Biochemist: The target is a 4-vinyl reductase 4VR domain-containing protein from unclassified Candidatus Altiarchaeales, possibly just one domain of it. The binder is a 115-residue nanobody, numbered sequentially along its chain.

Target: MESIQLEREEILEIKKLINSILGKSARGLFYSIGQIIGRNIAKKAMNKNREKYFNKAGDIILKRNIAEFISFEGDVITTKNCVEVLDEKKIASDANKCHIMRGLIVALYEVYQNKKRYCEELECQSLGAERCVFKIEKEAF

Starting design: QVQLVESGGGLVQAGGSLRLSCAASGFTISNLVVAWYRQAPGKEREWVAAILFSGDVTKYADSVKGRFTISRDNAKNTVYLQMNSLKPEDTAVYYCYVFTLRDYWGQGTQVTVSA

Structure prediction before any mutation:
Amino acid sequence: MESIQLEREEILEIKKLINSILGKSARGLFYSIGQIIGRNIAKKAMNKNREKYFNKAGDIILKRNIAEFISFEGDVITTKNCVEVLDEKKIASDANKCHIMRGLIVALYEVYQNKKRYCEELECQSLGAERCVFKIEKEAF
Amino acid sequence: QVQLVESGGGLVQAGGSLRLSCAASGFTISNLVVAWYRQAPGKEREWVAAILFSGDVTKYADSVKGRFTISRDNAKNTVYLQMNSLKPEDTAVYYCYVFTLRDYWGQGTQVTVSA
């Protein structure tokens, strides 16, 4: 068996636990966890053609229910109802952002481009936005 | 101008079949996620089916699995929903939806299934 199913509620509870233990340091851990997931998806989606690569990666993400919807448009990525989106909207807090999804997305871009990158979340559903918006940026040094 | 137009709805007896079409203009749907939703009177809009980026990957709501089939014809820039073994419970307005940076919805097509 190559994969297992976890419930969304289990992921959210794990995030709560880690946040309660690590505070602000938790975001880096979630980002790294996301990169592990993203590298595995990138490996399965690898293709010389950029459009086919991202189409396959998107298919995997949506079929696995990691997000309800995703769109890749250049260096801007949008999602709706990813696994990390909280049921209740919170006052703006970095801890409530989708750090696992940030890591997943950056890994897709880093593997395809063979370059270090950084992924920022510009808008987040957990903080009140209608959708999550991510941007790939050049990593400083 | 981006436009989604649904067609193929109508009145059909229980056990019958209909094929809905969603024709896109102003953009190409061959590389986009396209979904069908439906809304019965007095109820919330519910997801029915989706065809993903590659077109070989599809998802279905449990209530329609095995009876409905979503497909895409790239030459006609159109997505189809083949609905077989229709039940009165399938009566609803059916909407085509495309996810991009913006949400795009069709106007809807009425499907009525009589006992």
């Amino acid at each position: 068996m190559e994969s297992i199913q976890l419930e969304r509620e289990e992921i959210l509870e794990i995030k709560k636990l880690i946040n309660s233990i690590l505070g602000k340091s938790a975001r880096g851990l979630f980002y790294s966890i996301g990169q592990i997931i993203g590298r595995n998806i990138a490996k399965k989606a690898m293709n010389k053609n950029r459009e086919k690569y991202f189409n396959k990666a998107g298919d995997i993400i949506l079929k696995r229910n990691i997000a309800e919807f995703i769109s890749f448009e250049g260096d801007v990525i949008t999602t709706k109802n990813c696994v990390e989106v909280l049921d209740e909207k919170k006052i703006a807090s970095d801890a409530n952002k989708c750090h696992i999804m940030r890591g997943l997305i950056v890994a897709l871009y880093e593997v395809y481009q063979n370059k270090k990158r950084y992924c920022e979340e510009l808008e987040c559903q957990s903080l009140g936005a209608e959708r999550c918006v991510f941007k790939i940026e050049k990593e400083a040094f | 101008q981006v436009q989604l137009v649904e067609s193929g709805g109508g009145l059909v007896q229980a056990g019958g079949s209909l094929r809905l079409s969603c024709a896109a203009s102003g953009f190409t749907i061959s590389n986009l996620v396209v979904a069908w939703y439906r809304q019965a009177p007095g109820k919330e809009r519910e997801w029915v089916a989706a065809i993903l980026f590659s077109g070989d990957v599809t998802k279905y709501a449990d209530s329609v699995k095995g009876r409905f089939t979503i497909s895409r014809d790239n030459a006609k820039n159109t997505v189809y929903l083949q609905m077989n073994s229709l039940k009165p419970e399938d009566t609803a307005v059916y909407y085509c939806y495309v996810f991009t940076l913006r949400d795009y919805w069709g106007q809807g097509t009425q499907v009525t299934v009589s006992a």

How does it sit?

Structural biologist: Every structure and binding outcome here is a computer prediction, not a measurement. The binder's CDR2 lies against a target helix: Leu52 and Phe53 pack against target Asp59 and Leu62, and Ser54 hydrogen-bonds to that aspartate. CDR3 covers the target's strands, with binder Phe99 resting across them and binder Asp103 pairing with target Lys80 and Arg131. In CDR1, Asn31 hydrogen-bonds to target Glu51.

Biochemist: Take that as the template, meaning the best design so far. What does the binder mutation Lys59Asn do to complex formation?

Structural biologist: Complex formation is predicted to be strongly disfavoured. This CDR2 lysine hydrogen-bonds to the target's Leu62 backbone and Asn65. Asparagine may be too short to reach them, though the variant has no reliable pose to check.

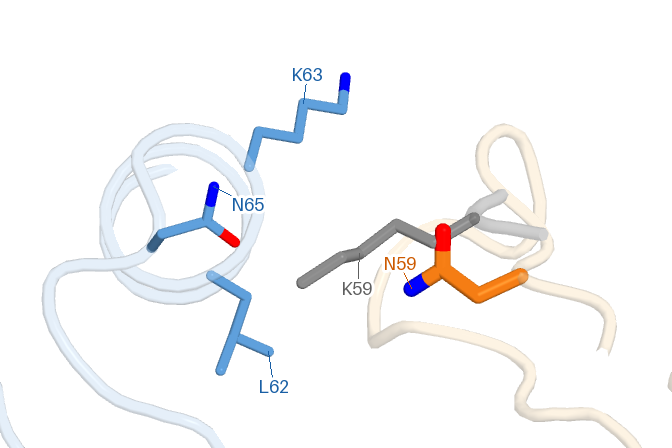
Binder Lys59Asn near target Leu62, Lys63 and Asn65, with the old side chain gray, the new one orange and target residues blue. The close-ups each come from a single predicted structure, whose polar contacts are dashed; the discussion ignores those that don't recur across predictions.

Biochemist: Briefly, how does Phe53Leu change binding?

Structural biologist: It boosts predicted binding and becomes the template. The phenylalanine touches target Asn55, Gly58, Asp59, Leu62 and Ile70. Leucine settles against target Asn55, Gly58 and Phe72, keeping the backbone hydrogen bond to Asp59 and adding one to Asn55. Some neighbouring packing is lost, but the smaller side chain may let the loop's backbone sit better against the helix.

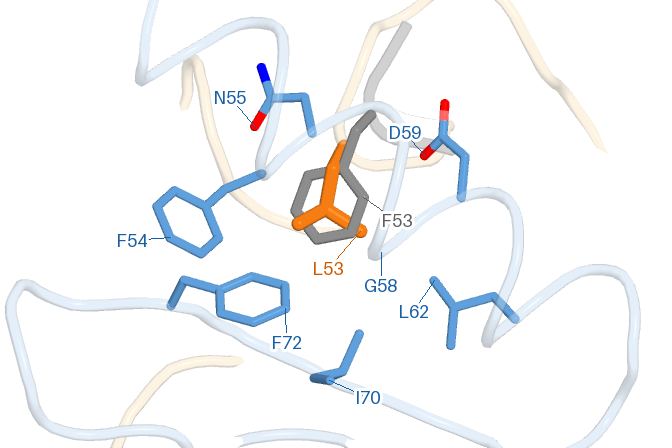
Binder Phe53Leu among target Asn55, Gly58, Asp59, Leu62, Ile70 and Phe72.

Biochemist: Is the design with Leu32Val and Tyr97His worse at binding than the template?

Structural biologist: No, they're predicted to be comparable, so neither mutation is kept. In CDR1, Leu32 only grazes target Ser71, and valine finds no lasting partner. In CDR3, histidine leans on target Phe69 as tyrosine does, so one flat ring seems able to replace the other.

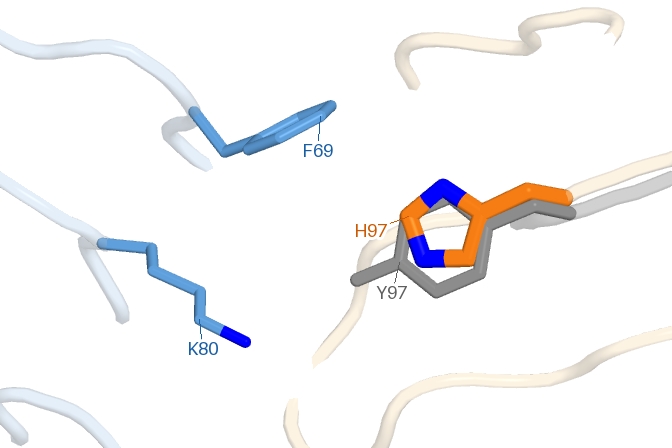
Binder Tyr97His beside target Phe69 and Lys80.

Biochemist: If Asp103Val were built, would it beat the template?

Structural biologist: Probably not; it's predicted to fall short. The aspartate forms salt bridges with target Lys80 and Arg131, while valine makes no stable contact. Leaving those positive groups without their negative partner is the likely cost.

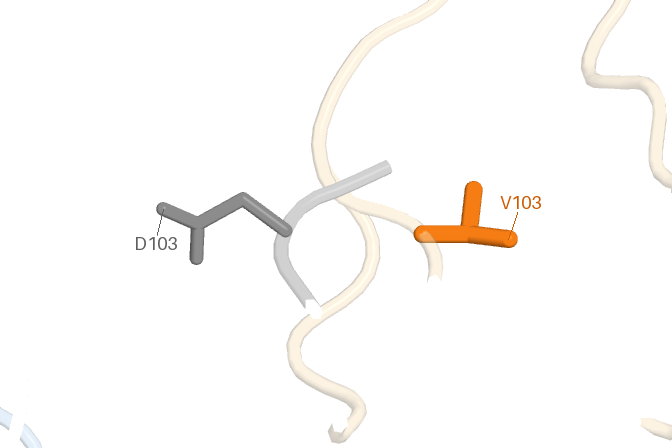
Binder Asp103Val, with the old binder laid onto the new pose and no target residue near enough to draw.

Biochemist: Pick the word for binding with Asp103Trp: stronger or weaker?

Structural biologist: Weaker, and by a long way in the prediction. Tryptophan cannot make those salt bridges either, and its bulk may crowd the site. That is inference, since no dependable pose emerges.

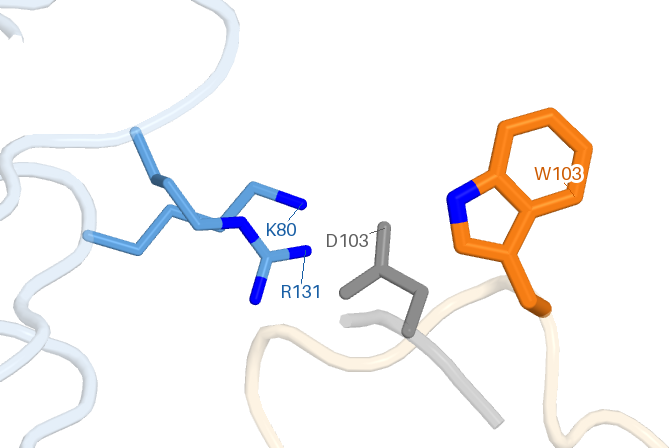
Binder Asp103Trp laid onto the earlier design's pose, beside target Lys80 and Arg131.

Biochemist: Quick question: does Ser54Thr make it bind better?

Structural biologist: No, predicted binding stays about the same, and serine remains. Both residues hydrogen-bond to target Asp59 through backbone and side chain. Threonine adds packing against target Asn55 and Asp59, while binder Asn31 loses a hydrogen bond to that asparagine. The shared hydroxyl probably explains the tolerance.

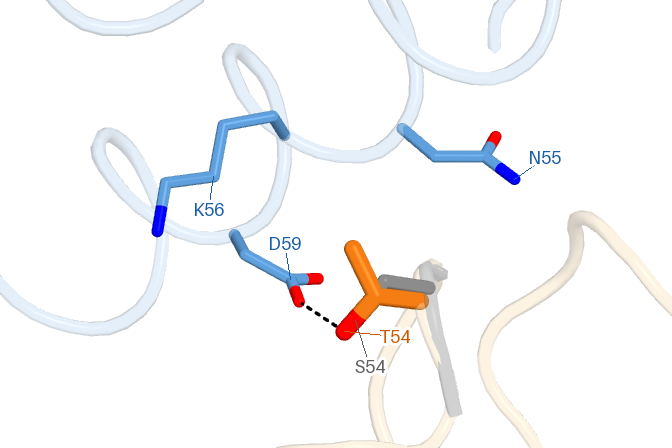
Binder Ser54Thr beside target Asn55, Lys56 and Asp59.

Biochemist: What do Ser54Gly and Tyr97Arg together do to complex formation?

Structural biologist: It's predicted to be heavily disfavoured, with no trustworthy placement of the binder. Glycine removes the hydroxyl that bonds to target Asp59. Arginine replaces the ring against target Phe69 with a positive charge, possibly unwelcome near target Lys80. Either mutation, or both, could be responsible.

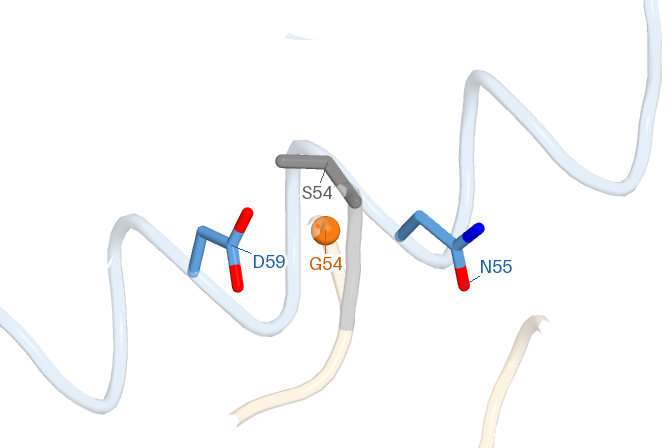
Binder Ser54Gly beside target Asn55 and Asp59.

Biochemist: How does Leu52Met change binding?

Structural biologist: It erodes predicted binding. Both side chains rest against target Leu62, and nearby binder Val57 trades target Lys63 for Asp59. These contacts don't readily explain the decline.

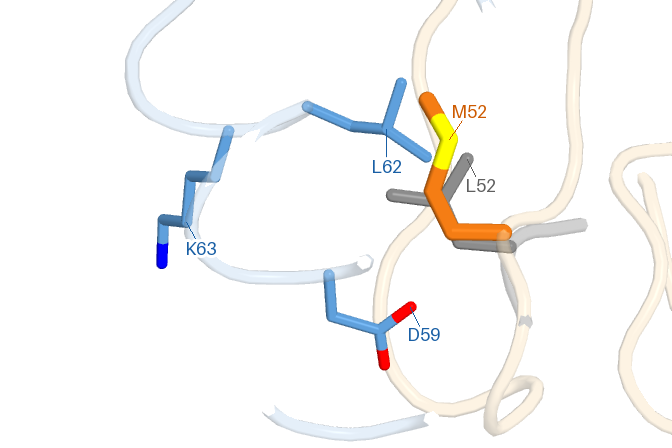
Binder Leu52Met beside target Asp59, Leu62 and Lys63.

Biochemist: Is Ser30Lys worse at binding than the template?

Structural biologist: No, it's predicted to be better, and it joins Leu53 in the template. This CDR1 serine only brushes target Glu51 and Asn55. Lysine has the length and charge to form a salt bridge with that glutamate, the likely source of the gain. Binder Leu52 and Val57 also regain packing against target Asp59.

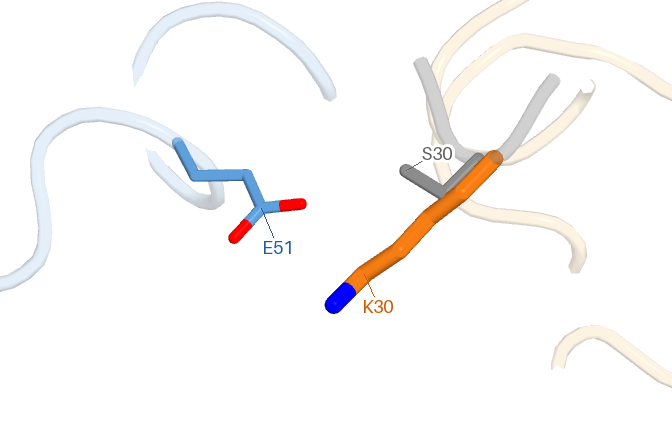
Binder Ser30Lys beside target Glu51.

Biochemist: Supposing Phe99Gln were made, would it outdo the template?

Structural biologist: Probably not; it's expected to bind less well. The phenylalanine spans target Phe69, Ile70, Ser71, Thr78, Thr79 and Lys80. Glutamine keeps the packing against Phe69 and Lys80 and hydrogen-bonds to Thr78, while binder Thr100 switches its backbone bond from target Arg131 to Thr78. The new polar bonds apparently cannot replace a ring's broad cover of the strands.

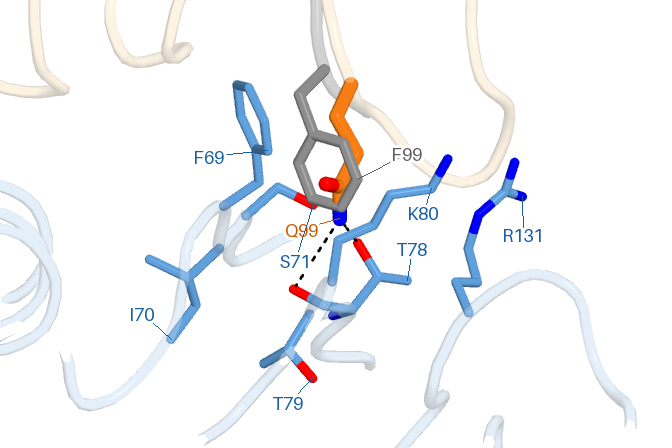
Binder Phe99Gln among target Phe69, Ile70, Ser71, Thr78, Thr79, Lys80 and Arg131.

Biochemist: Leu52Val with Ser54Lys: stronger or weaker?

Structural biologist: Much weaker, by prediction, and the pose is uncertain. Valine shortens a side chain that meets target Asp59 and Leu62. Lysine might seem a good partner for that aspartate, but it may not fit where serine makes close hydrogen bonds. The two effects can't be separated.

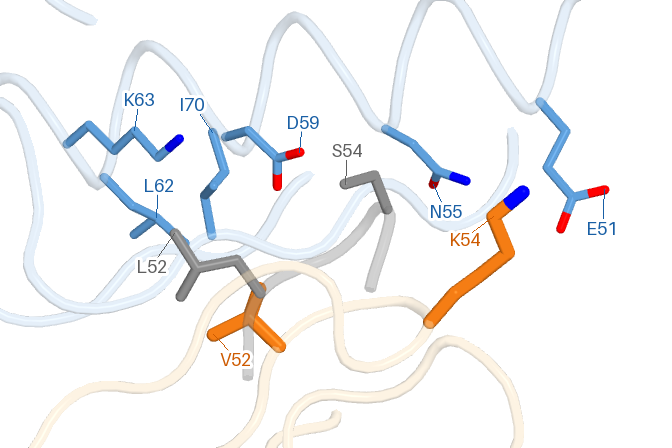
Binder Leu52Val and Ser54Lys near target Asn55, Asp59, Leu62 and Lys63.

Biochemist: Do Leu52Phe and Leu101Arg together make it bind better?

Structural biologist: Yes, predicted binding goes up, and both enter the template. Binder Phe52 keeps leucine's contacts with target Asp59 and Leu62 and extends to Lys63. In CDR3, Arg101 retains the backbone hydrogen bonds to target Glu73 and Arg131, while its packing moves from target Val133 to Glu73 and Val76. Wider cover of the helix and a positive charge near a glutamate could both help, but neither mutation is tried alone.

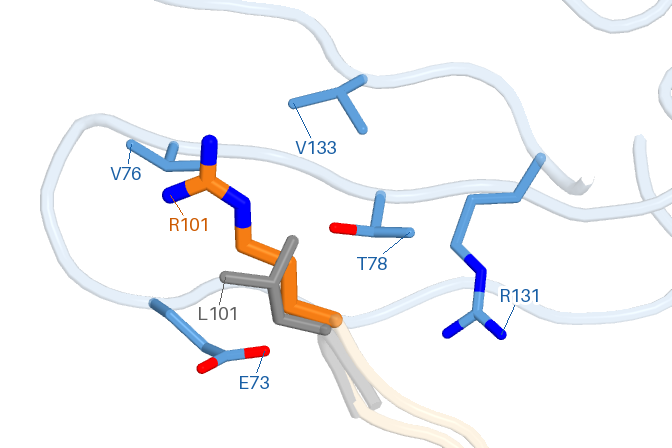
Binder Leu101Arg among target Glu73, Val76, Thr78, Arg131 and Val133.

Biochemist: What's the forecast for complex formation with Leu32Tyr?

Structural biologist: It's predicted to be essentially unaffected, so leucine stays. Where leucine skims target Ser71, tyrosine lies against Ser71 and Glu73 and hydrogen-bonds to the latter. Binder Asn31 loses packing against target Asn55, which may offset the new contacts.

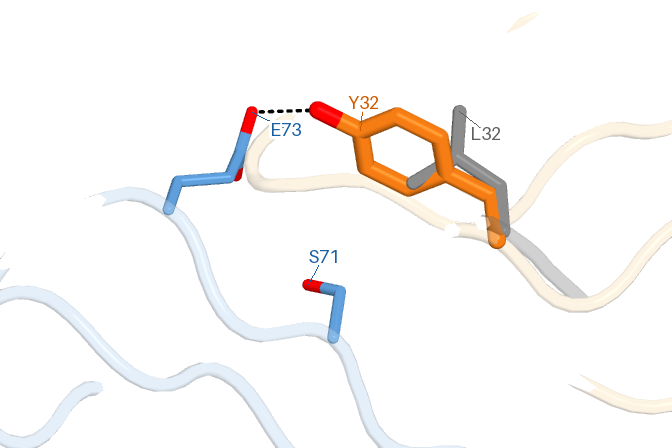
Binder Leu32Tyr beside target Ser71 and Glu73.

Biochemist: How does Phe99Trp change binding?

Structural biologist: It sharply erodes predicted binding. Tryptophan touches much the same strand surface as phenylalanine, losing target Ser71 and adding Arg131. That hardly explains so large a drop, though the bigger ring may fit the surface poorly.

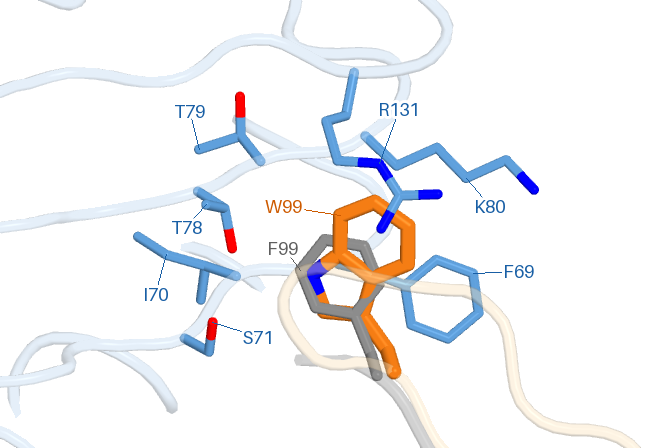
Binder Phe99Trp among target Phe69, Ile70, Ser71, Thr78, Thr79, Lys80 and Arg131.

Biochemist: Does Tyr97Pro bind worse than the template?

Structural biologist: Yes, it's predicted to be worse. Tyrosine's contact with target Phe69 disappears, and binder Phe99 loses target Ile70, Ser71 and Thr78. Proline restricts the backbone and lacks an amide hydrogen, so it may distort the base of CDR3 and shift that phenylalanine.

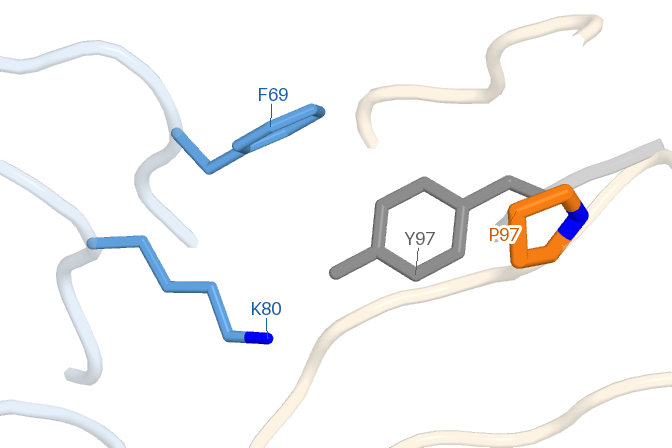
Binder Tyr97Pro beside target Phe69 and Lys80.

Biochemist: Which design is best overall?

Structural biologist: The one carrying Ser30Lys, Leu52Phe, Phe53Leu and Leu101Arg. It's predicted to bind far better than the start, and its interface is modelled with confidence.

Final design: QVQLVESGGGLVQAGGSLRLSCAASGFTIKNLVVAWYRQAPGKEREWVAAIFLSGDVTKYADSVKGRFTISRDNAKNTVYLQMNSLKPEDTAVYYCYVFTRRDYWGQGTQVTVSA

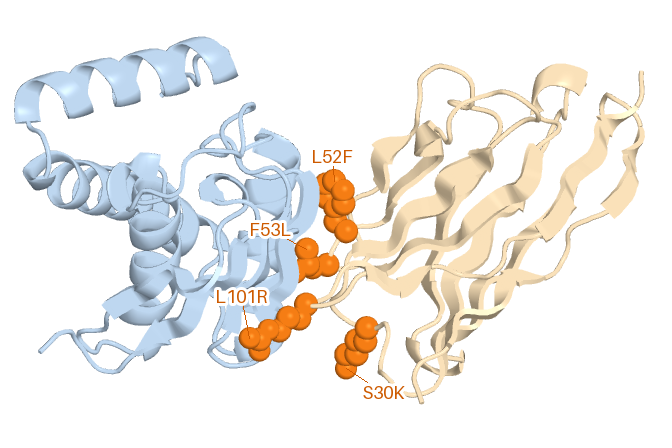
The whole final complex, with the target pale blue, the binder pale orange and the side chains that differ from the start as orange spheres.

Biochemist: So what does this target want from a binder?

Structural biologist: Along the helix, the predictions favour a lysine at binder position 30 to reach target Glu51, leucine over phenylalanine at binder 53, and a small hydroxyl side chain at binder 54 for target Asp59. Over the strands, they favour binder Phe99 for broad packing, a flat ring at binder 97 against target Phe69, and binder Asp103 opposite target Lys80 and Arg131. Binder Phe52 and Arg101 are favoured as a pair, while binder position 32 seems permissive.

On the binder, they argue against methionine at 52, proline at 97, glutamine or tryptophan at 99, and hydrophobic replacements at 103. Glycine and lysine at 54 are suspect, though each appears only alongside another mutation. They also favour keeping Lys59 over asparagine, even though its starting hydrogen bonds aren't a steady part of the final interface.